Designing a minibinder against the FAD assembly factor SdhE

The target, SdhE from Pseudomonadota or a domain of it: MVKGEGCEADRLRRLRWRCRRGLLELDLWLARFADNGLETLSDEERGNFEALLEEADADLLAWLEGRMPAPEDHAHMLGLIRTVG

The starting binder, 92 residues long: SEEEDERIIEEFSKKFEKAEKEGDPILAFGIVGYKFIRLLKKIDKERRRRLIDFFREKLKKFREKYGKEIEKNEEYRDMLEDIEEQVEKLAQ

Predicted starting complex, target first:
């Protein structure tokens, strides 16, 4: 029995807020993922996504656009963001 | 470093003022607030106190000005509560 389904909705809502970076192209990447992939993440993947969101906006955008190689700790999550949505 | 802290405070004071001029000032404030939190995480723990005090004061004044609108909108409320929780975690 999964406890905290209300807590899960709160957690997802807060993650959506933290996806709002104020940079148009980055916001488009993250919004598509939030709409199409965020709810499918395992607990571990969700934690990895939270860690990814701590990175600088310029780095996130460069990684998602393929202008810079993804660091190992973020490669899986960045791959998911690119492929979902 | 004290001079760098003052530079950060001045920079973000301007960003918070600019956010209030946006079409959705509460959302814009939140975006700037999250940028500030991410900056705080990169600063040595010992240096954070002045910057945290600055941000706490901005949050307090923002809630005083926009409190009715924030309390009417669960998403705004949740955003600001998340920001405040993260700030207090960093203050530890």
């Amino acid at each position: 029995m999964v406890k905290g389904e209300g807590c899960e909705a709160d957690r997802l809502r807060r993650l959506r807020w933290r996806c709002r970076r104020g940079l148009l192209e980055l916001d488009l990447w993250l919004a598509r993922f939030a709409d199409n992939g965020l709810e499918t993440l395992s607990d571990e993947e969700r934690g990895n996504f939270e860690a990814l969101l701590e990175e600088a906006d310029a780095d996130l955008l460069a990684w998602l656009e393929g202008r810079m190689p993804a660091p190992e700790d973020h490669a899986h999550m960045l791959g998911l963001i690119r492929t979902v949505g | 470093s004290e001079e760098e802290d003052e530079r950060i405070i001045e920079e973000f004071s301007k960003k918070f003022e600019k956010a209030e001029k946006e079409g959705d000032p509460i959302l814009a404030f939140g975006i700037v607030g999250y940028k500030f939190i991410r900056l705080l995480k990169k600063i040595d723990k010992e240096r954070r106190r002045r910057l945290i005090d600055f941000f706490r004061e901005k949050l307090k004044k923002f809630r005083e000005k926009y409190g009715k609108e924030i309390e009417k909108n669960e998403e705004y409320r949740d955003m600001l509560e998340d920001i405040e929780e993260q700030v207090e975690k960093l203050a530890q």

The target site has a largely basic helical face (Asp10, Arg13, Arg14, Trp17, Arg18), a loop (Arg20, Arg21, Gly22) and an acidic stretch (Leu53, Glu54, Glu55, Ala56, Asp57). The binder meets it with helices 2 and 4. All structures and outcomes here are computed, so experiments could tell a different story. Each variant carries substitutions in the binder and is compared with the parent sequence, the best design up to that point.

In helix 4, Asp82 lies against target Arg14 and forms a salt bridge with Arg18. What follows from changing aspartate 82 to serine?

Prediction: Binding is reduced. Serine still touches Arg14 but cannot pair with Arg18, and binder Glu81 loses its bridge to Arg14. The missing negative charge is the likely cause.

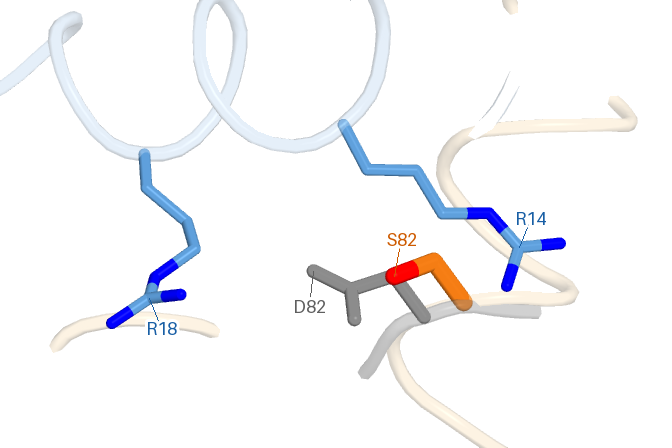
Aspartate 82 to serine near Arg14 and Arg18, with the old side chain gray, the new one orange and target residues blue. Here and below, any dashes link polar atoms that lie close in one sampled model; the discussion ignores those that don't recur across predictions.

Binder Lys42 has no steady target contact, while Asp78 pairs with target Arg13. What if lysine 42 goes to arginine and aspartate 78 to glutamate?

Prediction: The pair destabilizes the complex. Arg42 only grazes target residues 54 to 56. Glu78 keeps the bridge and reaches Trp17, but sits near the target's Asp10, which may repel it. Neither substitution can be blamed individually.

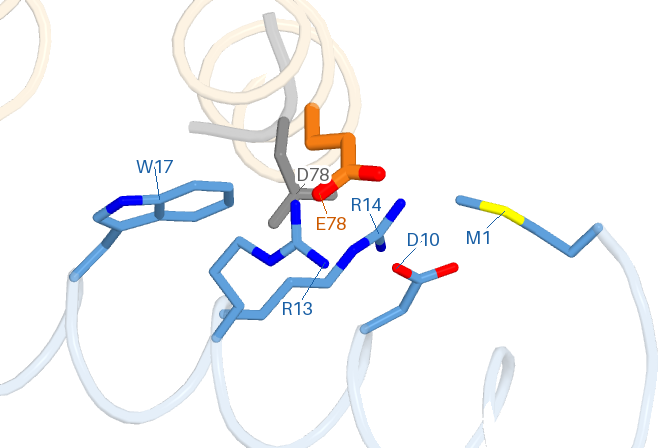
Aspartate 78 to glutamate, with target Met1, Asp10, Arg13, Arg14 and Trp17.

Arg38 in helix 2 bridges to target Asp57 and rests against Glu54 and the like-charged Arg21. Binder Arg63, in helix 3, makes no steady contact. How does arginine 38 to lysine with arginine 63 to lysine fare?

Prediction: This variant is far less likely to bind, and the model cannot place it reliably. Both charges survive, so arginine's broad guanidinium group may matter at 38, though that change is not isolated.

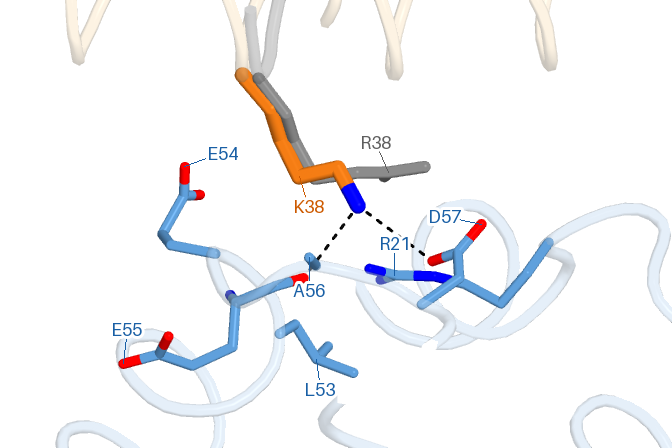
Arginine 38 to lysine, with target Arg21 and Leu53 through Asp57.

Binder Lys42 has no regular partner on the target. What does lysine 42 to tyrosine do?

Prediction: Binding is reduced. The tyrosine merely brushes target Glu54, and binder Tyr76 loses contact with Trp17. Removing a positive charge near the acidic stretch may contribute, but the contacts give no clear explanation.

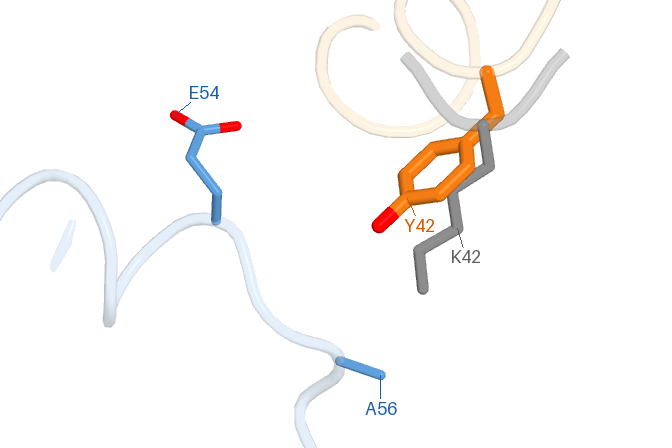
Lysine 42 to tyrosine, with target Glu54 and Ala56.

Binder Tyr76 leans on target Trp17, and Arg38 contacts Arg21, Glu54 and Asp57. What about arginine 38 to lysine with tyrosine 76 to glutamate?

Prediction: The complex is strongly destabilized, with no dependable binding arrangement. Lys38 recurs in a large loss, which casts suspicion on it, although replacing an aromatic neighbor of Trp17 could also hurt.

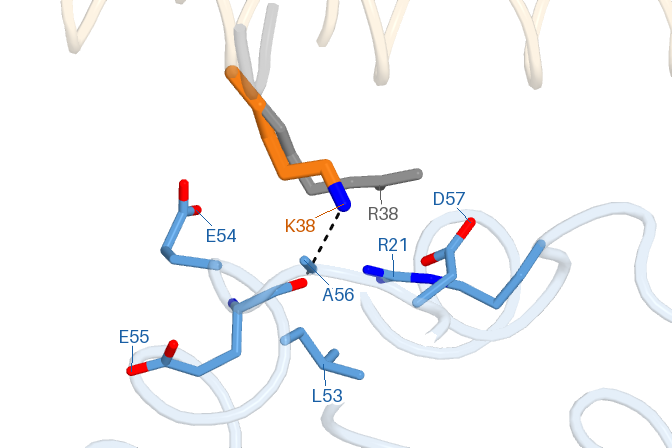
Arginine 38 to lysine, beside target Arg21, Glu54 and Asp57.

Binder Lys35 hydrogen-bonds to the backbone of target Arg21 and pairs with Asp57. What is the effect of lysine 35 to leucine?

Prediction: Binding is greatly reduced, and the binder's placement becomes uncertain. Leucine's side chain can make neither interaction, suggesting that lysine's amino group anchors helix 2.

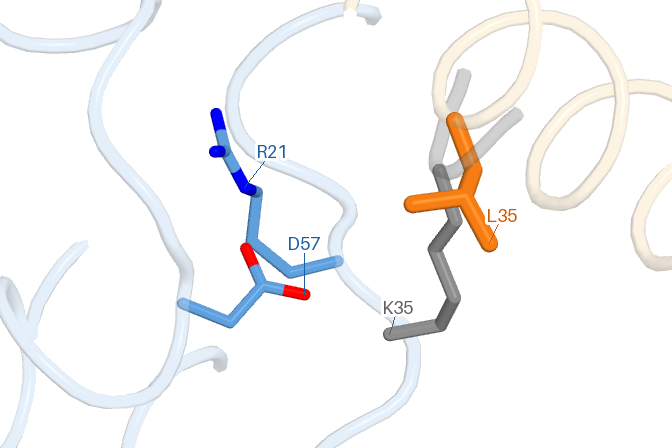
Lysine 35 to leucine, with target Arg21 and Asp57.

Lys35 links target Arg21 and Asp57, while binder Lys41 lies along Glu54 in a salt bridge. What comes of lysine 35 to isoleucine with lysine 41 to glutamate?

Prediction: By the model, binding is much less likely, and no trustworthy complex emerges. Isoleucine lacks the amino group, as leucine does, and Glu41 would face another acid. Either could be responsible.

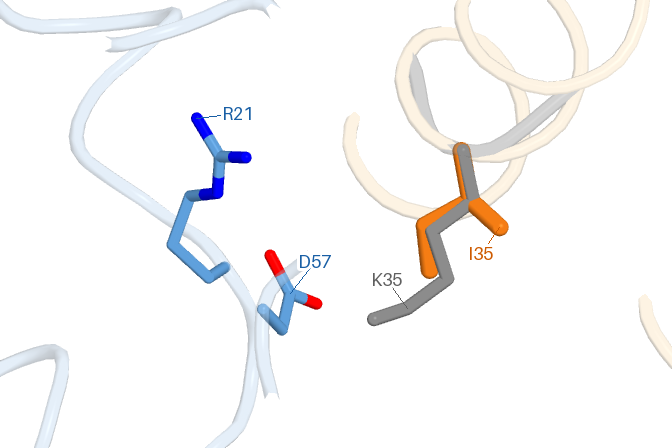
Lysine 35 to isoleucine, overlaid on the parent's pose, with target Arg21 and Asp57.

Binder Glu85 forms a salt bridge with target Arg14. How does glutamate 85 to aspartate compare?

Prediction: Binding is essentially unchanged, and the parent stays. The shorter acid keeps the bridge, and binder Asp82 pairs with Arg14 as Glu81 lets go. The neighboring acids appear able to share this job.

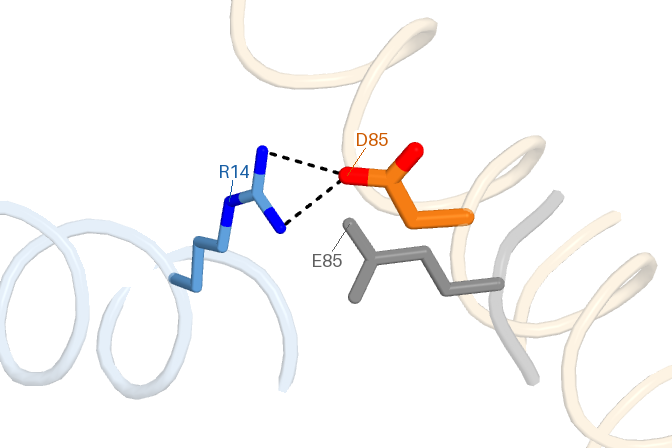
Glutamate 85 to aspartate, with target Arg14.

Binder Glu81 also pairs with target Arg14. What happens with glutamate 81 to leucine?

Prediction: Stability stays about the same, and the substitution is not kept. Leucine hardly reaches Arg14, but binder Glu85 still pairs with it, which probably makes the lost bridge dispensable.

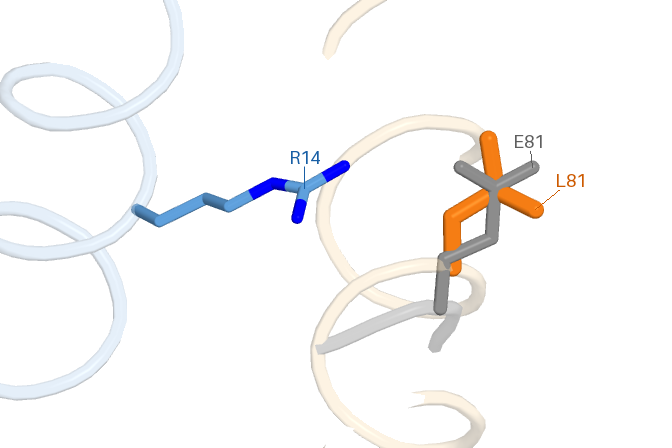
Glutamate 81 to leucine, with target Arg14.

Binder Asp78 is bridged to target Arg13. What does aspartate 78 to glutamine bring?

Prediction: The substitution destabilizes the complex. Glutamine hydrogen-bonds to target Asp10, apparently too little to repay the lost salt bridge.

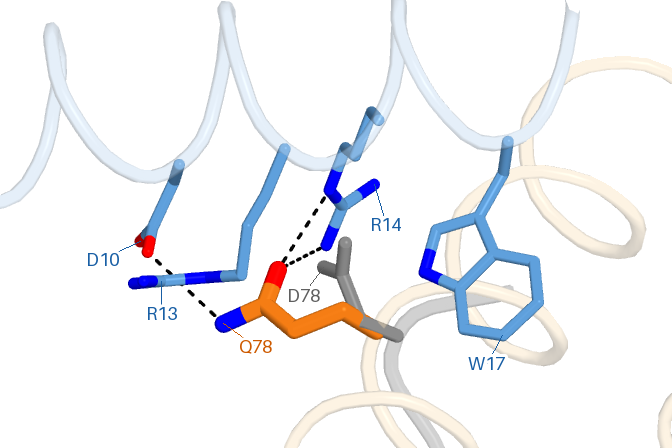
Aspartate 78 to glutamine, with target Asp10, Arg13, Arg14 and Trp17.

Binder Glu75 touches target Trp17 and makes a backbone hydrogen bond with it, while Gln86 just skims Arg18. What of glutamate 75 to aspartate with glutamine 86 to methionine?

Prediction: Binding is improved, and both substitutions enter the parent sequence. Asp75 keeps the Trp17 contacts and adds a bridge to Arg13, Met86 settles against Arg18, and Asp82 gains a bridge to Arg14. This variant alone cannot apportion the credit.

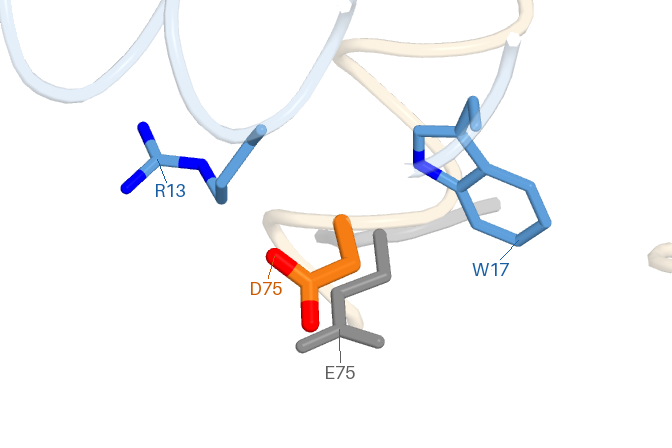
Glutamate 75 to aspartate, with target Arg13 and Trp17.

Binder Asp75 now contacts target Arg13 and Trp17. What if aspartate 75 to glutamate reverses that substitution, with Met86 retained?

Prediction: Binding is about unchanged, so Asp75 stays. The Trp17 contacts persist, while the bridge from 75 to Arg13 disappears. The earlier gain therefore probably comes mainly from Met86, whose flexible nonpolar chain can lie along an arginine.

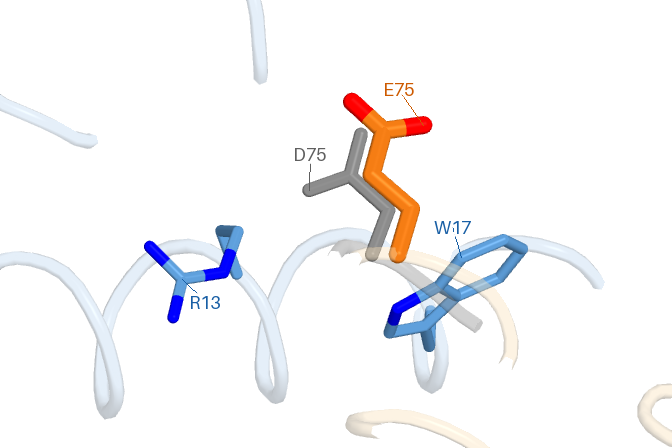
Aspartate 75 to glutamate, with target Arg13 and Trp17.

In this parent, Arg38 rests on target Arg21 and Glu54, and Asp82 bridges to Arg14 and Arg18. How does arginine 38 to leucine with aspartate 82 to glutamate perform?

Prediction: The variant is far less likely to bind, and its position on the target is unresolved. Leucine brings no polar group to the acidic stretch, and glutamate may overreach at 82, but their effects cannot be separated.

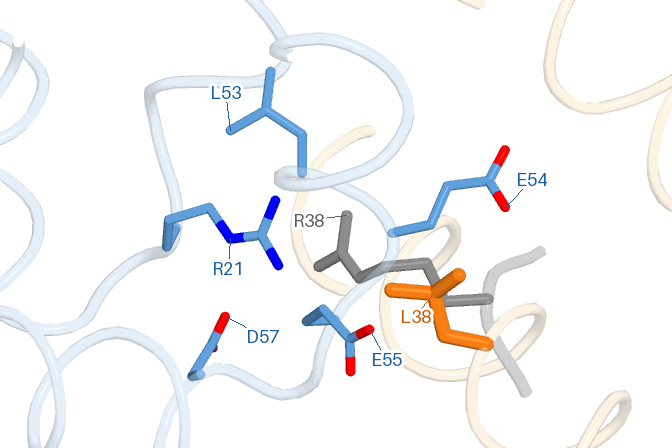
Arginine 38 to leucine, with target Arg21, Leu53, Glu54, Glu55 and Asp57.

Leu27 in helix 2 touches target Trp17 and Arg20. What results from leucine 27 to valine?

Prediction: Valine stabilizes the complex and is carried forward. It keeps the Trp17 contact and gives up Arg20. A smaller side chain may seat more comfortably, though the contacts alone do not explain the gain.

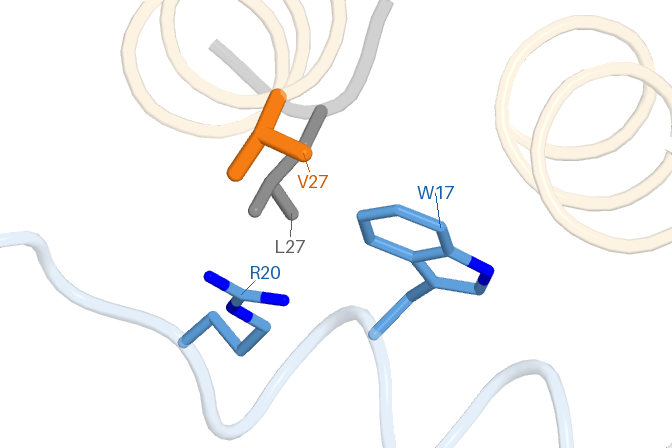
Leucine 27 to valine, with target Trp17 and Arg20.

Binder Asp78 pairs with target Arg13 but also lies near the like-charged Asp10. What about aspartate 78 to isoleucine?

Prediction: Binding is improved, and Ile78 joins the parent. It nestles against Arg13 and Arg14, presumably along their hydrocarbon stems. Neutral glutamine fared worse in an earlier parent, so nonpolar contact probably matters beyond relieving repulsion. Binder Asp75 may also now meet Arg13's need for an acid.

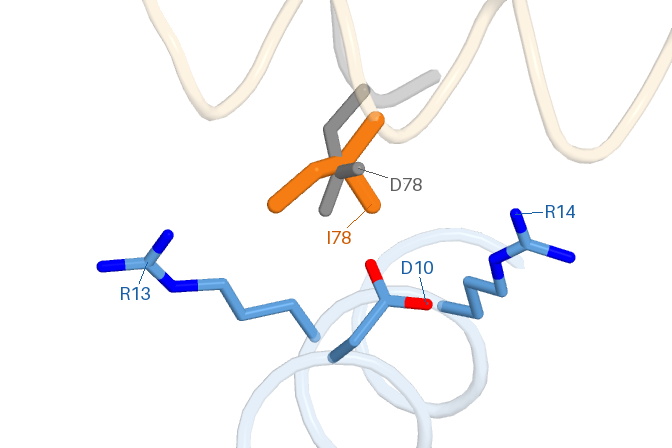
Aspartate 78 to isoleucine, with target Asp10, Arg13 and Arg14.

Binder Arg38 lies against target Glu54 and close to the positive Arg21. What is expected from arginine 38 to glutamine?

Prediction: Binding is reduced. Glutamine hydrogen-bonds to the backbone of target Leu53 and Glu54 but loses the Arg21 contact. Given the lysine and leucine variants too, arginine's reach and shape seem to count along with its charge.

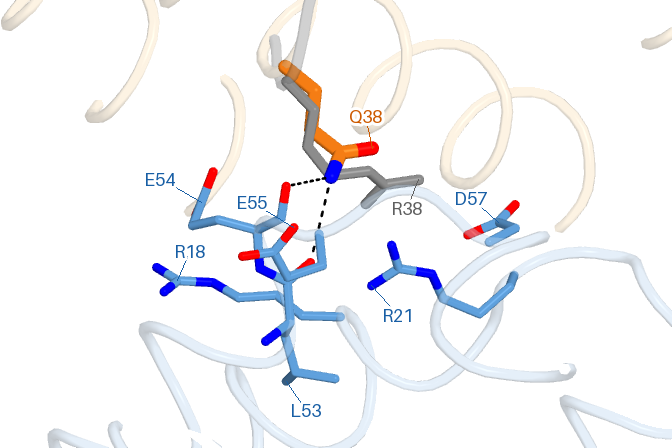
Arginine 38 to glutamine, with target Arg18, Arg21, Leu53, Glu54, Glu55 and Asp57.

Binder Asp82 holds target Arg14 and Arg18 through salt bridges. How does aspartate 82 to tryptophan turn out?

Prediction: It strongly destabilizes the complex. The ring touches Arg14, Trp17 and Arg18, but the bridges vanish, and binder Tyr34, Arg38 and Lys41 lose their close fit against Trp17, Arg21 and Glu54, respectively. Bulk probably compounds the loss of charge seen with serine.

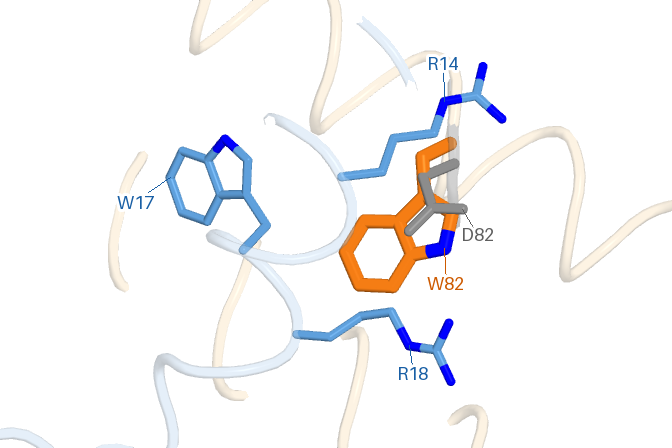
Aspartate 82 to tryptophan, with target Arg14, Trp17 and Arg18.

Binder Tyr76 sits against target Trp17, and Asp82 pairs with Arg14 and Arg18. What follows from tyrosine 76 to isoleucine with aspartate 82 to tyrosine?

Prediction: Binding is greatly reduced. Ile76 scarcely meets Trp17, Tyr82 touches Arg14 without pairing, and binder Glu85 loses its bridge. This fits a need for a small acid at 82, though Ile76 may share the blame.

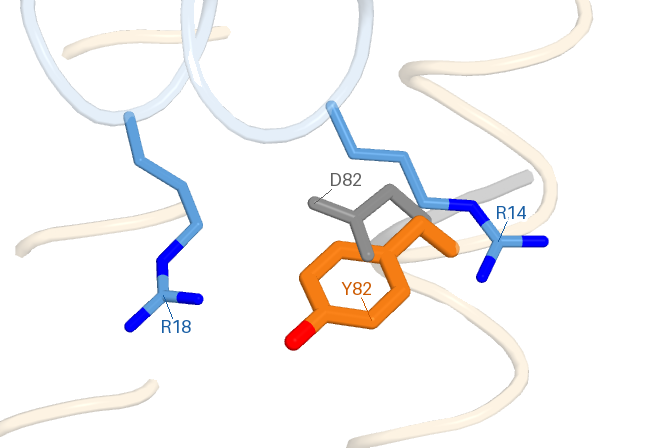
Aspartate 82 to tyrosine, with target Arg14 and Arg18.

The best design carries leucine 27 to valine, glutamate 75 to aspartate, aspartate 78 to isoleucine and glutamine 86 to methionine. It is predicted to bind far better than the start, with a confidently modelled interface.

Its sequence: SEEEDERIIEEFSKKFEKAEKEGDPIVAFGIVGYKFIRLLKKIDKERRRRLIDFFREKLKKFREKYGKEIEKNEDYRIMLEDIEEMVEKLAQ

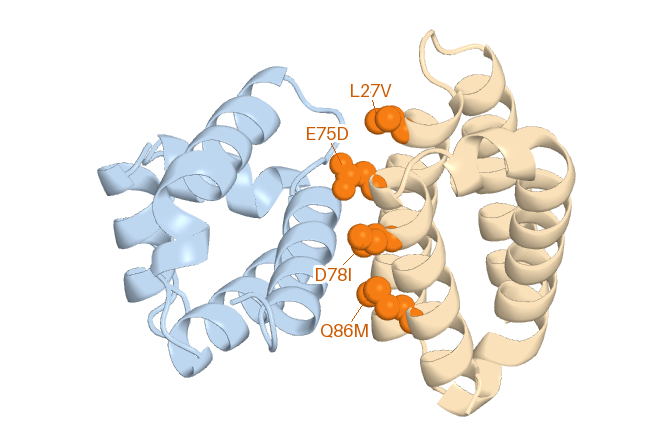
The whole final complex, with the target pale blue, the binder pale orange and side chains that differ from the start as orange spheres.

Against this target, the predictions favor a binder with basic side chains toward the acidic stretch: lysine at 35 for target Asp57 and the Arg21 backbone, arginine at 38, and probably lysine at 41 for Glu54. Toward the basic helix, they favor aspartate at 82 for Arg14 and Arg18, flanked by nonpolar Ile78 and Met86. Either acid serves at 75 or 85, and the charge at 81 appears optional. Target Trp17 is surrounded by binder Val27, Tyr34, Asp75, Tyr76 and Met79, with valine preferred to leucine at 27.

The predictions argue against nonpolar residues at 35, replacing Arg38, neutral or bulky residues at 82, glutamine at 78 and tyrosine at 42. Replacing Tyr76 also looks risky, although it is never tested alone.